Student: A single tyrosine, the only one in the target, sits on a helix of the bacterial RNA-binding protein KhpA. I have an antibody Fv designed against that face.

Target: MKTLVEHIAMALVDHPDDVRVSEHDDGHSLHIELSVHPDDMGKVIGKQGRTAKALRSVVYAAATKQKRRVRLDIID

Starting design: VH: QVHLVQSGAEVKKPGASVKVSCKASGYTFTTYEIHWVRQAPGQRLEWMGWIEPYDGETRYSQKFQDRVTITRDTSASTAYMELSSLRSEDTAVYYCALNLTVFFPDPFDIWGQGTMVTVSS VL: DIVMTQSPDSLAVSLGERATINCKSSQNLFNSDFDINHLAWYQQKPGQPPKLLFYWASYRDSGVPDRFSGSGSGTDFTLTISSLQAEDVAVYYCHQNSEYSSTFGGGTKVEIK

Co-folded model of the target and the binder:
């Protein structure tokens, strides 16, 4: 999941080198945190949150195929 | 830590309105739908509707659509549920809840503590 | 709307014995794209909000004791407590959630006989 989120985020932003993804697995659910350059926050969230919703939908679909619950947070 | 903290208990007369608040913390408020669910004493949980906090889009259950208004204030990270034309059968605990794992098909992970609304003459 | 029907409405079980709770949905909850059922179970103790026990019918949430199990597929689902403990006295709800509706079962009150 980490690599998937990194690749999508790096494709959306102007500062791909500032993309940071952390992944924490408690054995039951997967918590992914995405951080981007402040100037790129709008590109990842998108107009009215549509990009962020789409990103989470892709992550959800991939995790559900692996029978994993996933939480994706976009953090400052 | 994700938290939903609701406003305090309310006592209302029939015909009045009530507005319950749900303050969210521990995540980016605009990213997840917030649902409202109520439970009358000894009764089943009833879903009332949800709001997409990013754009303010709402969906209401058919039972409540004529009386419920769900809103949000993004600068305060707070959602609101207003129920109008109150009746005694609206006496219930009102919950806000959300699913942090993305999608509508998944269950509610996080629940507010509940707000008791009592409607009596 | 999808109707969720639980049975029984209440259940009295001796400590250490098996409790079985049934839930039936009016529509098929199986998602063949992901090979999961969109069905959840909650436990609710007096004065508390519901607590998630199972998602996708049979997948245990973190911290849920092993004596709880969820099973079933399609329209028929079961929550089982293999050896009832005193702390399991609660009302149990099944739940389906979709973009346009969210419905709960009527609840099953589990008590110690």
């Amino acid at each position: 999941m980490k690599t998937l989120v990194e690749h999508i985020a790096m494709a959306l932003v102007d500062h791909p080198d500032d993309v940071r993804v952390s992944e924490h697995d408690d054995g039951h659910s997967l918590h992914i945190e995405l951080s981007v350059h402040p100037d790129d926050m709008g590109k990842v969230i998108g107009k009215q949150g549509r990009t962020a919703k789409a990103l989470r939908s892709v992550v959800y679909a991939a995790a559900t195929k692996q029978k994993r619950r996933v939480r994706l947070d976009i953090i400052d | 830590q994700v938290h939903l903290v609701q406003s305090g208990a309310e006592v209302k007369k029939p015909g009045a309105s009530v507005k319950v608040s749900c303050k969210a913390s521990g995540y980016t408020f605009t990213t997840y739908e917030i649902h409202w669910v109520r439970q009358a004493p000894g009764q089943r949980l009833e879903w009332m509707g949800w709001i997409e906090p990013y754009d303010g889009e709402t969906r209401y259950s058919q039972k409540f659509q004529d009386r419920v208004t769900i809103t949000r204030d993004t600068s305060a990270s707070t959602a609101y549920m207003e129920l109008s034309s109150l009746r005694s059968e609206d006496t219930a605990v009102y919950y806000c809840a959300l699913n942090l794992t993305v999608f509508f098909p998944d269950p509610f992970d996080i629940w507010g503590q509940g707000t008791m609304v009592t409607v009596s003459s | 709307d999808i109707v969720m029907t639980q049975s029984p409405d209440s259940l009295a079980v001796s400590l250490g014995e098996r409790a079985t709770i049934n839930c039936k949905s009016s529509q098929n909850l199986f998602n063949s794209d992901f090979d999961i059922n969109h069905l959840a179970w909650y436990q609710q103790k007096p004065g508390q909000p519901p607590k998630l026990l199972f998602y996708w019918a049979s997948y245990r949430d973190s911290g849920v004791p092993d004596r709880f199990s969820g099973s079933g597929s399609g329209t028929d689902f079961t929550l089982t407590i293999s050896s009832l403990q005193a702390e399991d006295v609660a009302v149990y709800y099944c739940h389906q959630n979709s973009e346009y509706s969210s419905t709960f079962g009527g609840g099953t009150k589990v008590e110690i006989k």

How should I read what follows?

Tutor: Every structure and binding outcome here is a computer prediction, not a measurement. H: and L: mark the antibody's heavy and light chains, each numbered sequentially, and unprefixed residues are the target's. The tyrosine is Tyr60, and the starting design is our initial running best.

Student: Does the mutant with H:Leu100 to Glu and L:Tyr59 to Lys bind KhpA more tightly than the running best?

Tutor: No; predicted binding is far weaker. H:Leu100 in CDR-H3 rests against Arg71, and L:Tyr59 in CDR-L2 against Lys67. The mutant has no reliable pose, but plausibly charged groups suit these basic residues' hydrocarbon stems poorly, and the new lysine repels Lys67.

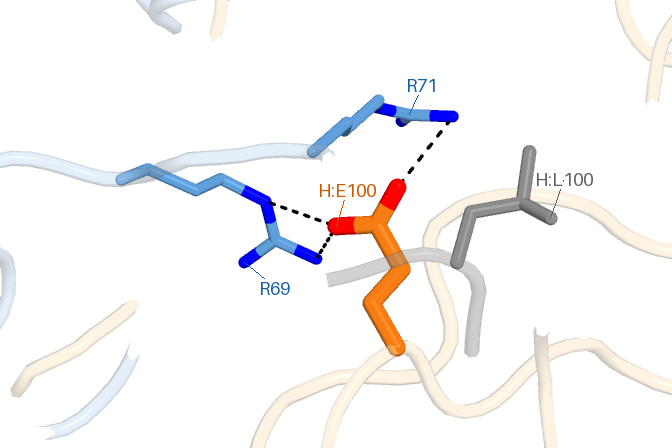
H:Leu100 to Glu beside Arg69 and Arg71, with the old side chain gray, the new one orange and target residues blue. The close-ups each come from a single predicted structure, whose polar contacts are dashed; the text counts only contacts that most of the models share.

Student: How do H:Glu52 to Met and H:Tyr54 to Asn look for binding?

Tutor: Poor; predicted binding deteriorates. In CDR-H2, H:Glu52 forms a salt bridge with Lys53, while H:Tyr54 covers Ile45, Gln48 and Gly49. The mutant's placement is uncertain, and losing either the charge or the ring could matter.

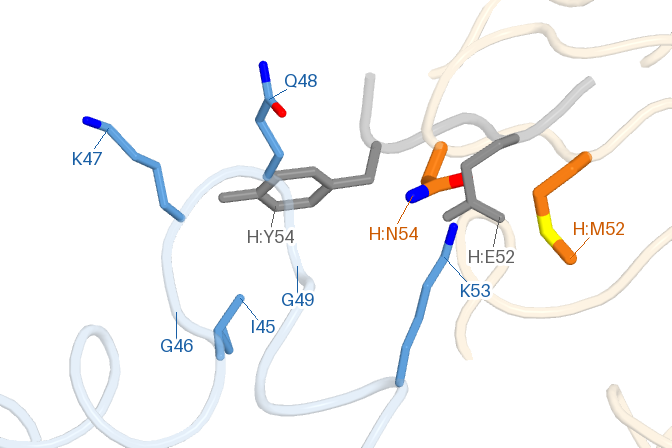
H:Glu52 to Met and H:Tyr54 to Asn near Ile45, Gln48 and Lys53.

Student: Is the mutant with H:Phe103 to Trp and L:Tyr55 to Trp a stronger or weaker binder?

Tutor: Neither; it is predicted to be about on par. H:Trp103 keeps Tyr60 and adds Ser57 and Ala61, while framework residue L:Trp55 keeps Arg69 and adds His28. However, H:Thr28 loses its hydrogen bond to the Ile74 backbone. Larger rings seem to fit without net benefit.

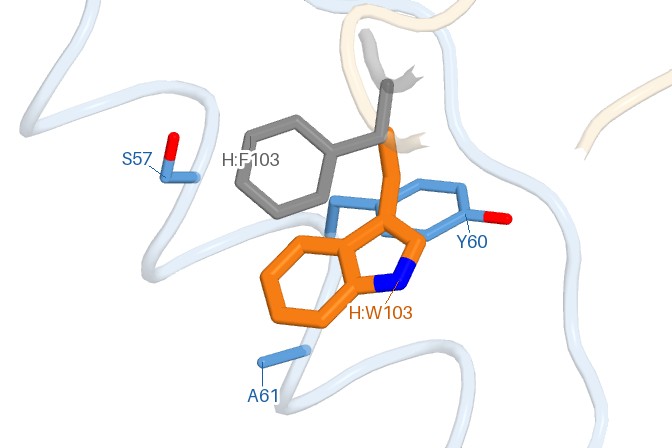
H:Phe103 to Trp beside Ser57, Tyr60 and Ala61.

Student: Do H:Glu52 to Asp and H:Thr101 to Glu tighten binding?

Tutor: No; modelled binding is much weaker, with no dependable pose. The shorter Asp may fall short of Lys53, or Glu may fit badly where H:Thr101 lies against the strand at Arg69 and Val70.

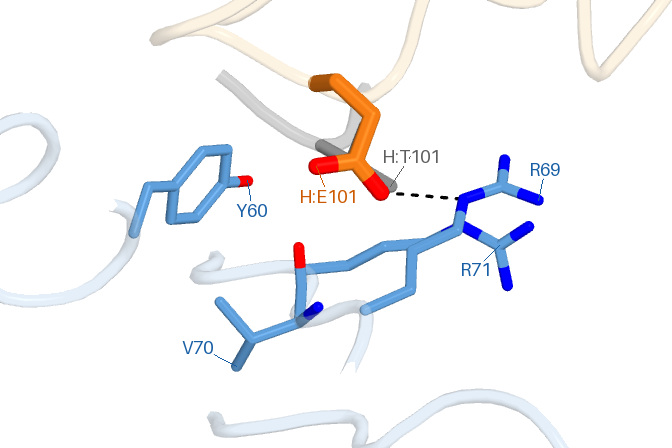
H:Thr101 to Glu near Tyr60, Arg69 and Val70.

Student: How do H:Tyr54 to Lys and L:Tyr55 to His look?

Tutor: Very poor; predicted binding falls sharply, and the complex is left unresolved. The original rings lie against Ile45 and Arg69, respectively. Lysine adds positive charge to an already basic site and histidine offers less surface, so either could contribute.

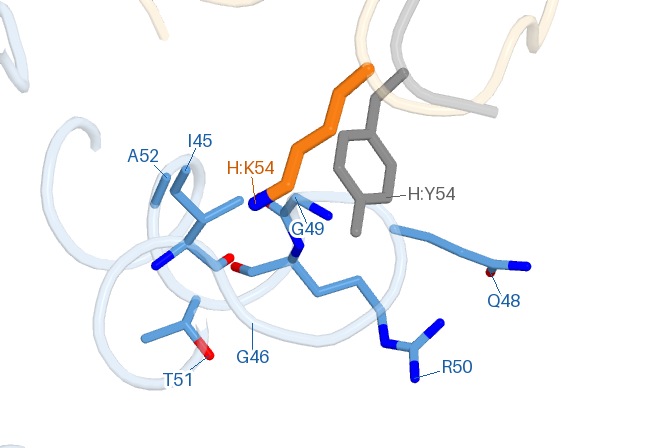
H:Tyr54 to Lys, laid onto the earlier design's pose, near Ile45, Gln48 and Arg50.

Student: Is the mutant with H:Thr31 to Ser and H:Thr101 to Ser stronger or weaker?

Tutor: Neither, by prediction. In CDR-H1, H:Ser31 still hydrogen-bonds to Arg56 but loses threonine's packing there. H:Ser101 trades Arg69 and Val70 for Tyr60. Both methyl groups appear dispensable.

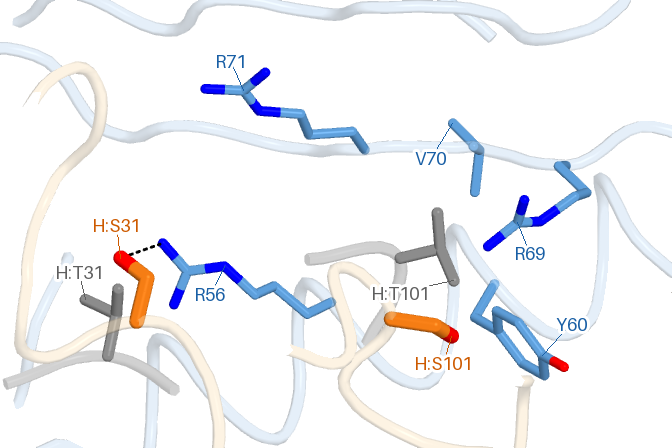
H:Thr31 to Ser and H:Thr101 to Ser near Arg56, Tyr60 and Val70.

Student: With L:Ile36 to Phe and L:Tyr55 to Phe, is binding tighter?

Tutor: No; it is predicted to be far weaker. L:Ile36 in CDR-L1 fits against Thr64 and Lys67, where a ring may be too bulky. L:Tyr55 also loses its hydroxyl beside Arg69. Without a trustworthy pose, the cause stays open.

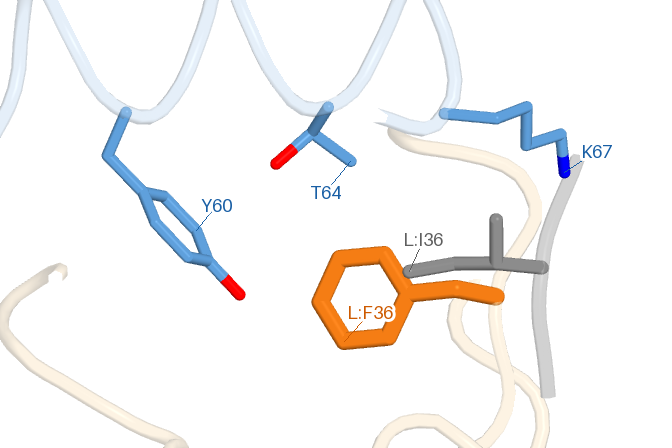
L:Ile36 to Phe beside Tyr60, Thr64 and Lys67.

Student: How do H:Thr28 to Ser and L:Phe34 to Asp look?

Tutor: Unremarkable, with predicted binding about unchanged. H:Ser28 only grazes Ile74, losing the hydrogen bond. L:Asp34 gives up packing on Ala61, Thr64 and Lys65, but its backbone hydrogen-bonds to Lys67. An acid near these lysines may offset the lost ring.

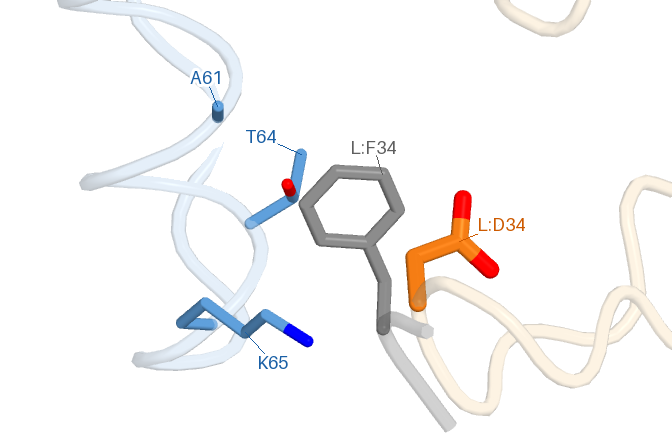
L:Phe34 to Asp beside Ala61, Thr64 and Lys65.

Student: Do H:Asp109 to Ser and L:Asp61 to Tyr make a stronger or weaker binder?

Tutor: Much weaker, the prediction says, with no settled pose. H:Asp109 in CDR-H3 forms a salt bridge with Arg69, and L:Asp61 in CDR-L2 brushes Arg69 and His28. Removing both acids probably leaves the arginine poorly compensated.

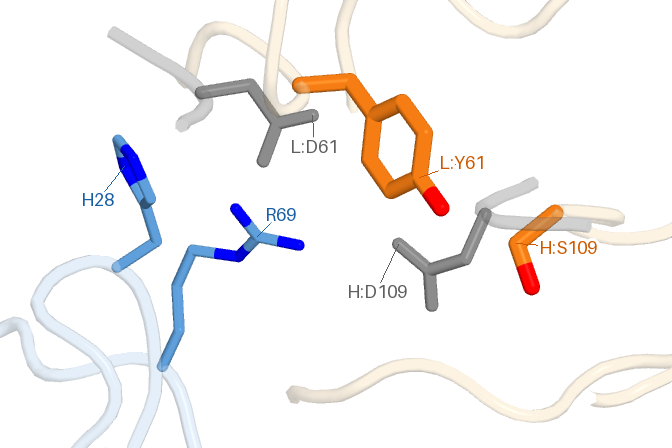
H:Asp109 to Ser and L:Asp61 to Tyr around His28 and Arg69.

Student: Does the mutant with H:Thr31 to Ser and H:Glu33 to Tyr bind more tightly?

Tutor: Yes, it is predicted to, and it becomes the running best. H:Ser31 hydrogen-bonds to Arg56 as it did earlier. H:Glu33 has no lasting target contact, and its replacement just skims Lys53. The earlier neutral serine mutant hints that the tyrosine helps, but neither mutation is isolated, and these contacts hardly explain the gain.

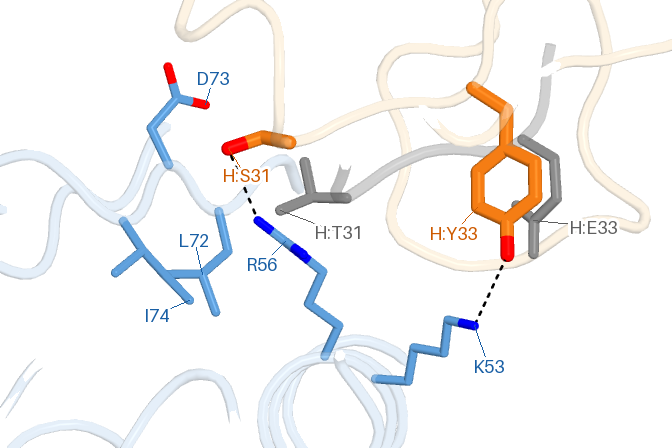
H:Thr31 to Ser and H:Glu33 to Tyr near Lys53, Arg56 and Asp73.

Student: How do H:Tyr32 to His and H:Leu100 to Ile look?

Tutor: Promising: predicted binding improves, and both carry forward. H:His32 keeps the hydrogen bond to Asp73 but drops the tyrosine's Arg71 packing and its bond to the Leu72 backbone. H:Ile100 still rests on Arg71, and H:Thr101 gains contact with Val70. The pair may seat the loops better against the strand, though that is only an inference.

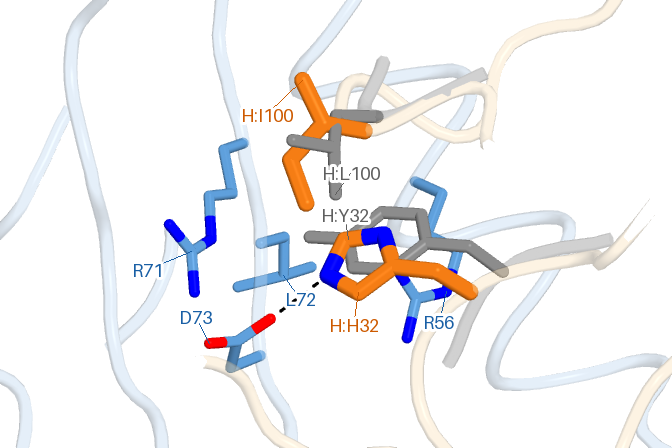
H:Tyr32 to His and H:Leu100 to Ile beside Arg71, Leu72 and Asp73.

Student: Is the mutant with H:Asp109 to Gln and L:Ile36 to Asn stronger or weaker?

Tutor: Weaker, as modelled. Neutral H:Gln109 scarcely reaches Arg69, and H:Asp106 also loses its salt bridge there, although L:Asp61 gains one. L:Asn36 exchanges packing on Thr64 and Lys67 for a hydrogen bond to Tyr60. The new polar contacts apparently do not repay the losses.

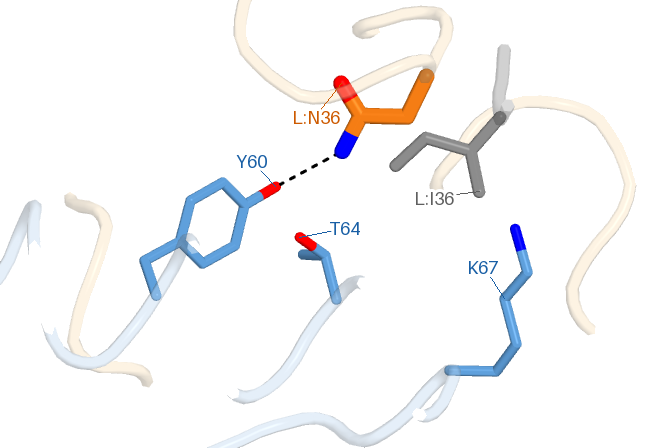
L:Ile36 to Asn beside Tyr60, Thr64 and Lys67.

Student: Do H:Asp55 to Tyr and H:Ile100 to Leu tighten binding?

Tutor: Yes, predicted binding is tighter, making this the running best. H:Asp55 in CDR-H2 hardly meets Gln48 and Gly49, whereas tyrosine lies over Gly42, Gly46 and Lys47 and hydrogen-bonds to the Gly42 backbone. Glycines leave backbone exposed, which suits a flat ring. The restored H:Leu100 keeps Arg71, H:His32 gains a bond to the Leu72 backbone, and H:Glu57 shifts from Lys53 to Lys47. The tyrosine is the likelier contributor, though it is not tested alone.

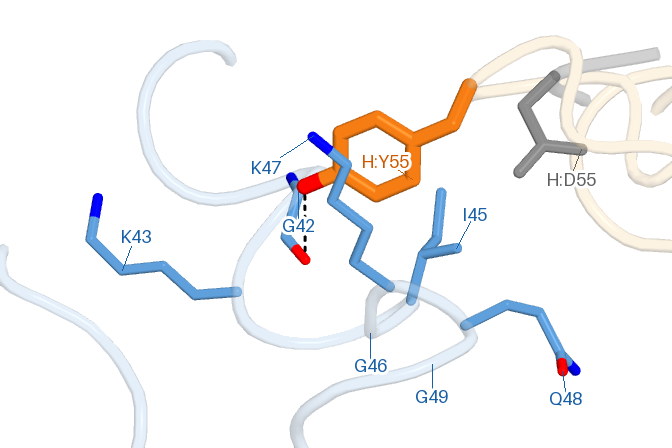
H:Asp55 to Tyr beside Gly42, Gly46 and Lys47.

Student: How do H:Phe103 to Met and L:Tyr59 to Asp look?

Tutor: Poor; computed binding deteriorates. H:Phe103 now spans Arg56, Ser57 and Tyr60, but methionine holds only Tyr60. L:Asp59 makes little contact with Lys67 despite the opposite charge, and H:Val102 loses its backbone bond to Arg56. Broad rings seem to serve these spots better.

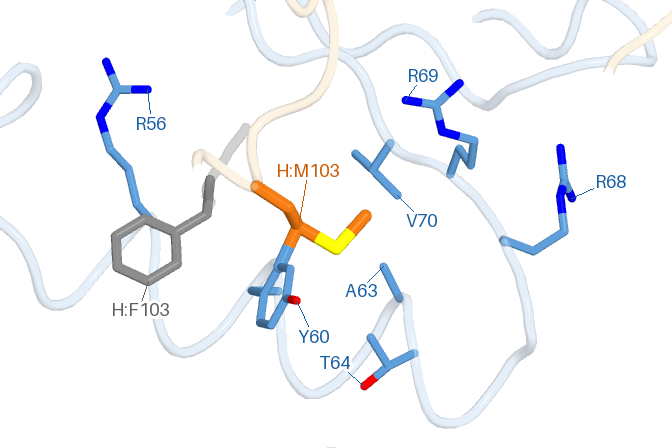
H:Phe103 to Met near Arg56, Tyr60 and Val70.

Student: Do H:Pro107 to Tyr and L:Tyr59 to Ala make a stronger or weaker binder?

Tutor: Far weaker, by prediction. Like the proline, H:Tyr107 only brushes Arg69, and L:Ala59 loses Lys67. H:Pro105 and H:Asp106 stop packing on Tyr60, so the proline may be shaping CDR-H3, though the lost light-chain ring could also matter.

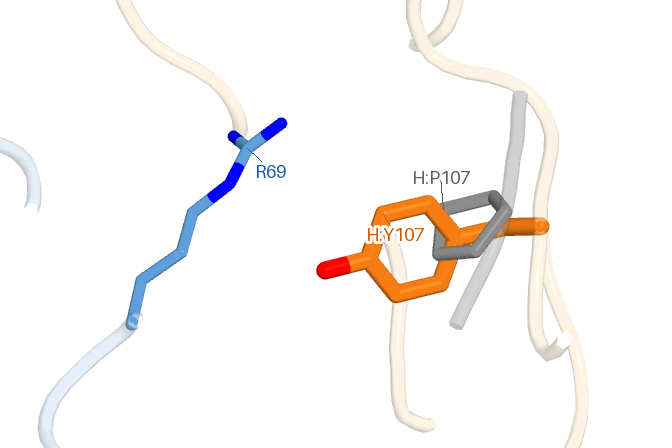
H:Pro107 to Tyr beside Arg69.

Student: With H:Tyr33 to Ala and H:Glu52 to Thr, is binding tighter?

Tutor: No; predicted binding is much weaker. H:Ala33 loses the faint Lys53 contact, and H:Thr52 meets Gln48, whereas the glutamate by now just grazes Ile45. Elsewhere, hydrogen bonds to Leu72 and Arg56 disappear, and H:Arg59 comes close to the like-charged Arg50. The original pair may help by positioning their neighbours.

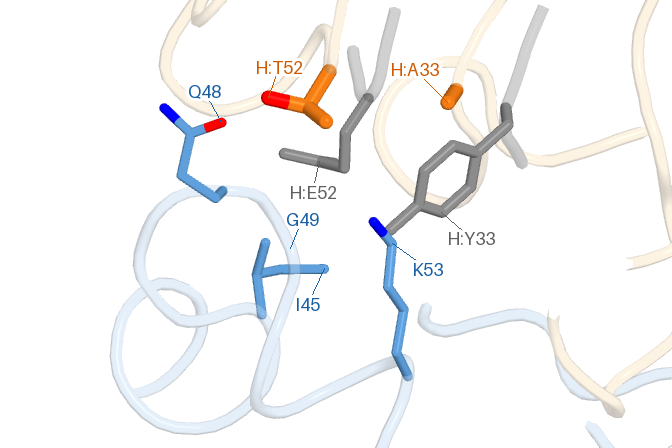
H:Tyr33 to Ala and H:Glu52 to Thr near Ile45, Gln48 and Lys53.

Student: How do H:Tyr33 to His and H:Val102 to Glu look?

Tutor: Very poor; modelled binding drops steeply. H:Val102 nestles among Arg56, Val59, Tyr60, Val70 and Leu72, its backbone bonding to Arg56 and the Val70 backbone. Glutamate keeps only packing on Arg56, probably because this greasy groove disfavors charge. H:His33 swaps Lys53 for a bond to the Gln48 backbone, and its share in the outcome is unknown.

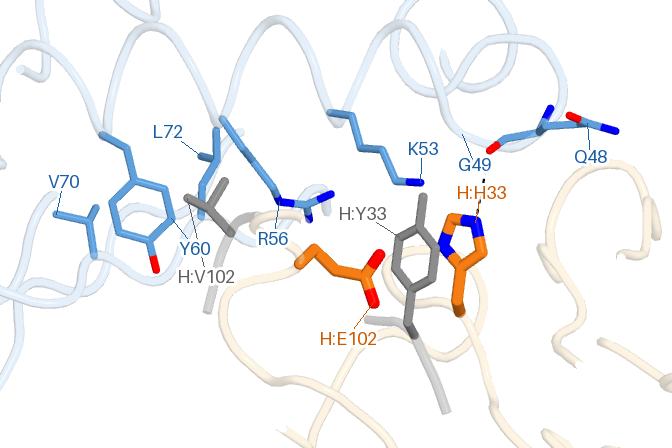
H:Tyr33 to His and H:Val102 to Glu near Gln48, Arg56, Val70 and Leu72.

Student: Is the mutant with H:Tyr27 to Arg and H:Leu100 to Asp stronger or weaker?

Tutor: Much weaker in the prediction. H:Arg27 in CDR-H1 trades a glancing Arg71 contact for a salt bridge with the target's Glu33, and H:Asp100 adds one with Arg71. Yet H:His32 loses its Leu72 bond, H:Ser31 leaves Asp73, and H:Tyr55 stops packing on Gly42. The charge pairs seem to come at the cost of the wider fit.

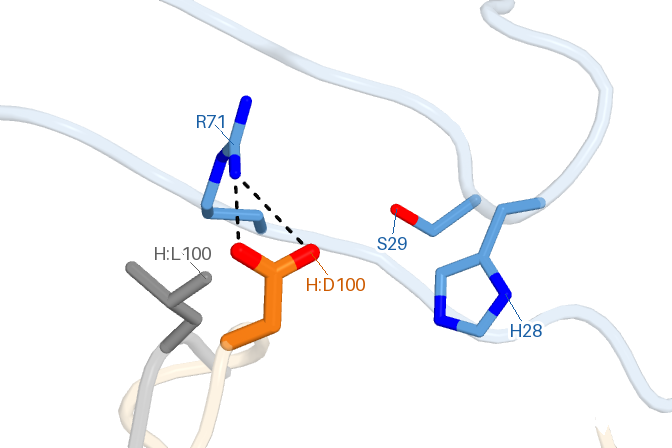
H:Leu100 to Asp near His28, Ser29 and Arg71.

Student: Which design is best overall?

Tutor: The one carrying H:Thr31 to Ser, H:Tyr32 to His, H:Glu33 to Tyr and H:Asp55 to Tyr, with H:Leu100 restored and the light chain unchanged. It is predicted to bind far better than the start, with moderate confidence in the interface.

Final design: VH: QVHLVQSGAEVKKPGASVKVSCKASGYTFTSHYIHWVRQAPGQRLEWMGWIEPYYGETRYSQKFQDRVTITRDTSASTAYMELSSLRSEDTAVYYCALNLTVFFPDPFDIWGQGTMVTVSS VL: DIVMTQSPDSLAVSLGERATINCKSSQNLFNSDFDINHLAWYQQKPGQPPKLLFYWASYRDSGVPDRFSGSGSGTDFTLTISSLQAEDVAVYYCHQNSEYSSTFGGGTKVEIK

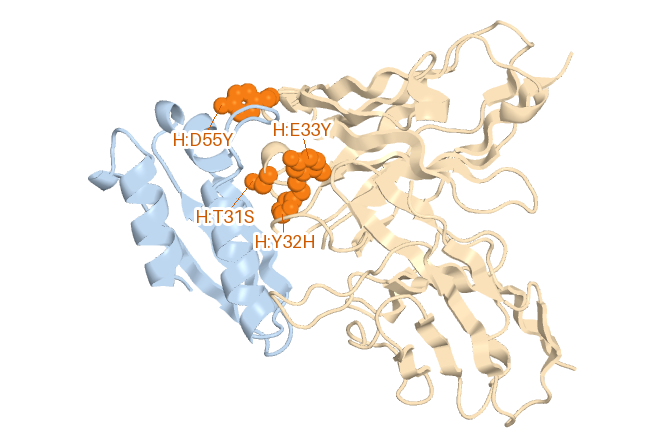
The whole final complex, with the target pale blue, the binder pale orange and side chains that differ from the start as orange spheres.

Student: So what does this target want from a binder?

Tutor: The predictions favor a compact hydrophobic residue at H:102, in the groove between helix and strand, and an aromatic at H:103 against Tyr60. They favor tyrosines at H:54 and H:55 over the glycine-rich stretch from Gly42 to Gly46, and hydrogen bonding from H:Ser31 and H:His32 to Arg56 and the strand from Leu72 to Ile74. H:Tyr33 and H:Pro107 may be indirect supports.

The basic residues differ in their needs. Arg69 appears to want acids, at H:106 and H:109, with a ring such as L:Tyr55 alongside. Arg71 appears to prefer Leu or Ile at H:100, and Lys67 the packing of L:Ile36, L:Trp56 and L:Tyr59.

Since the mutations come in pairs, individual preferences remain inferences. Still, the predictions argue against stripping acids from around Arg69, losing the rings at H:54 or L:59, and putting acids at H:100 to H:102 merely because arginines are near.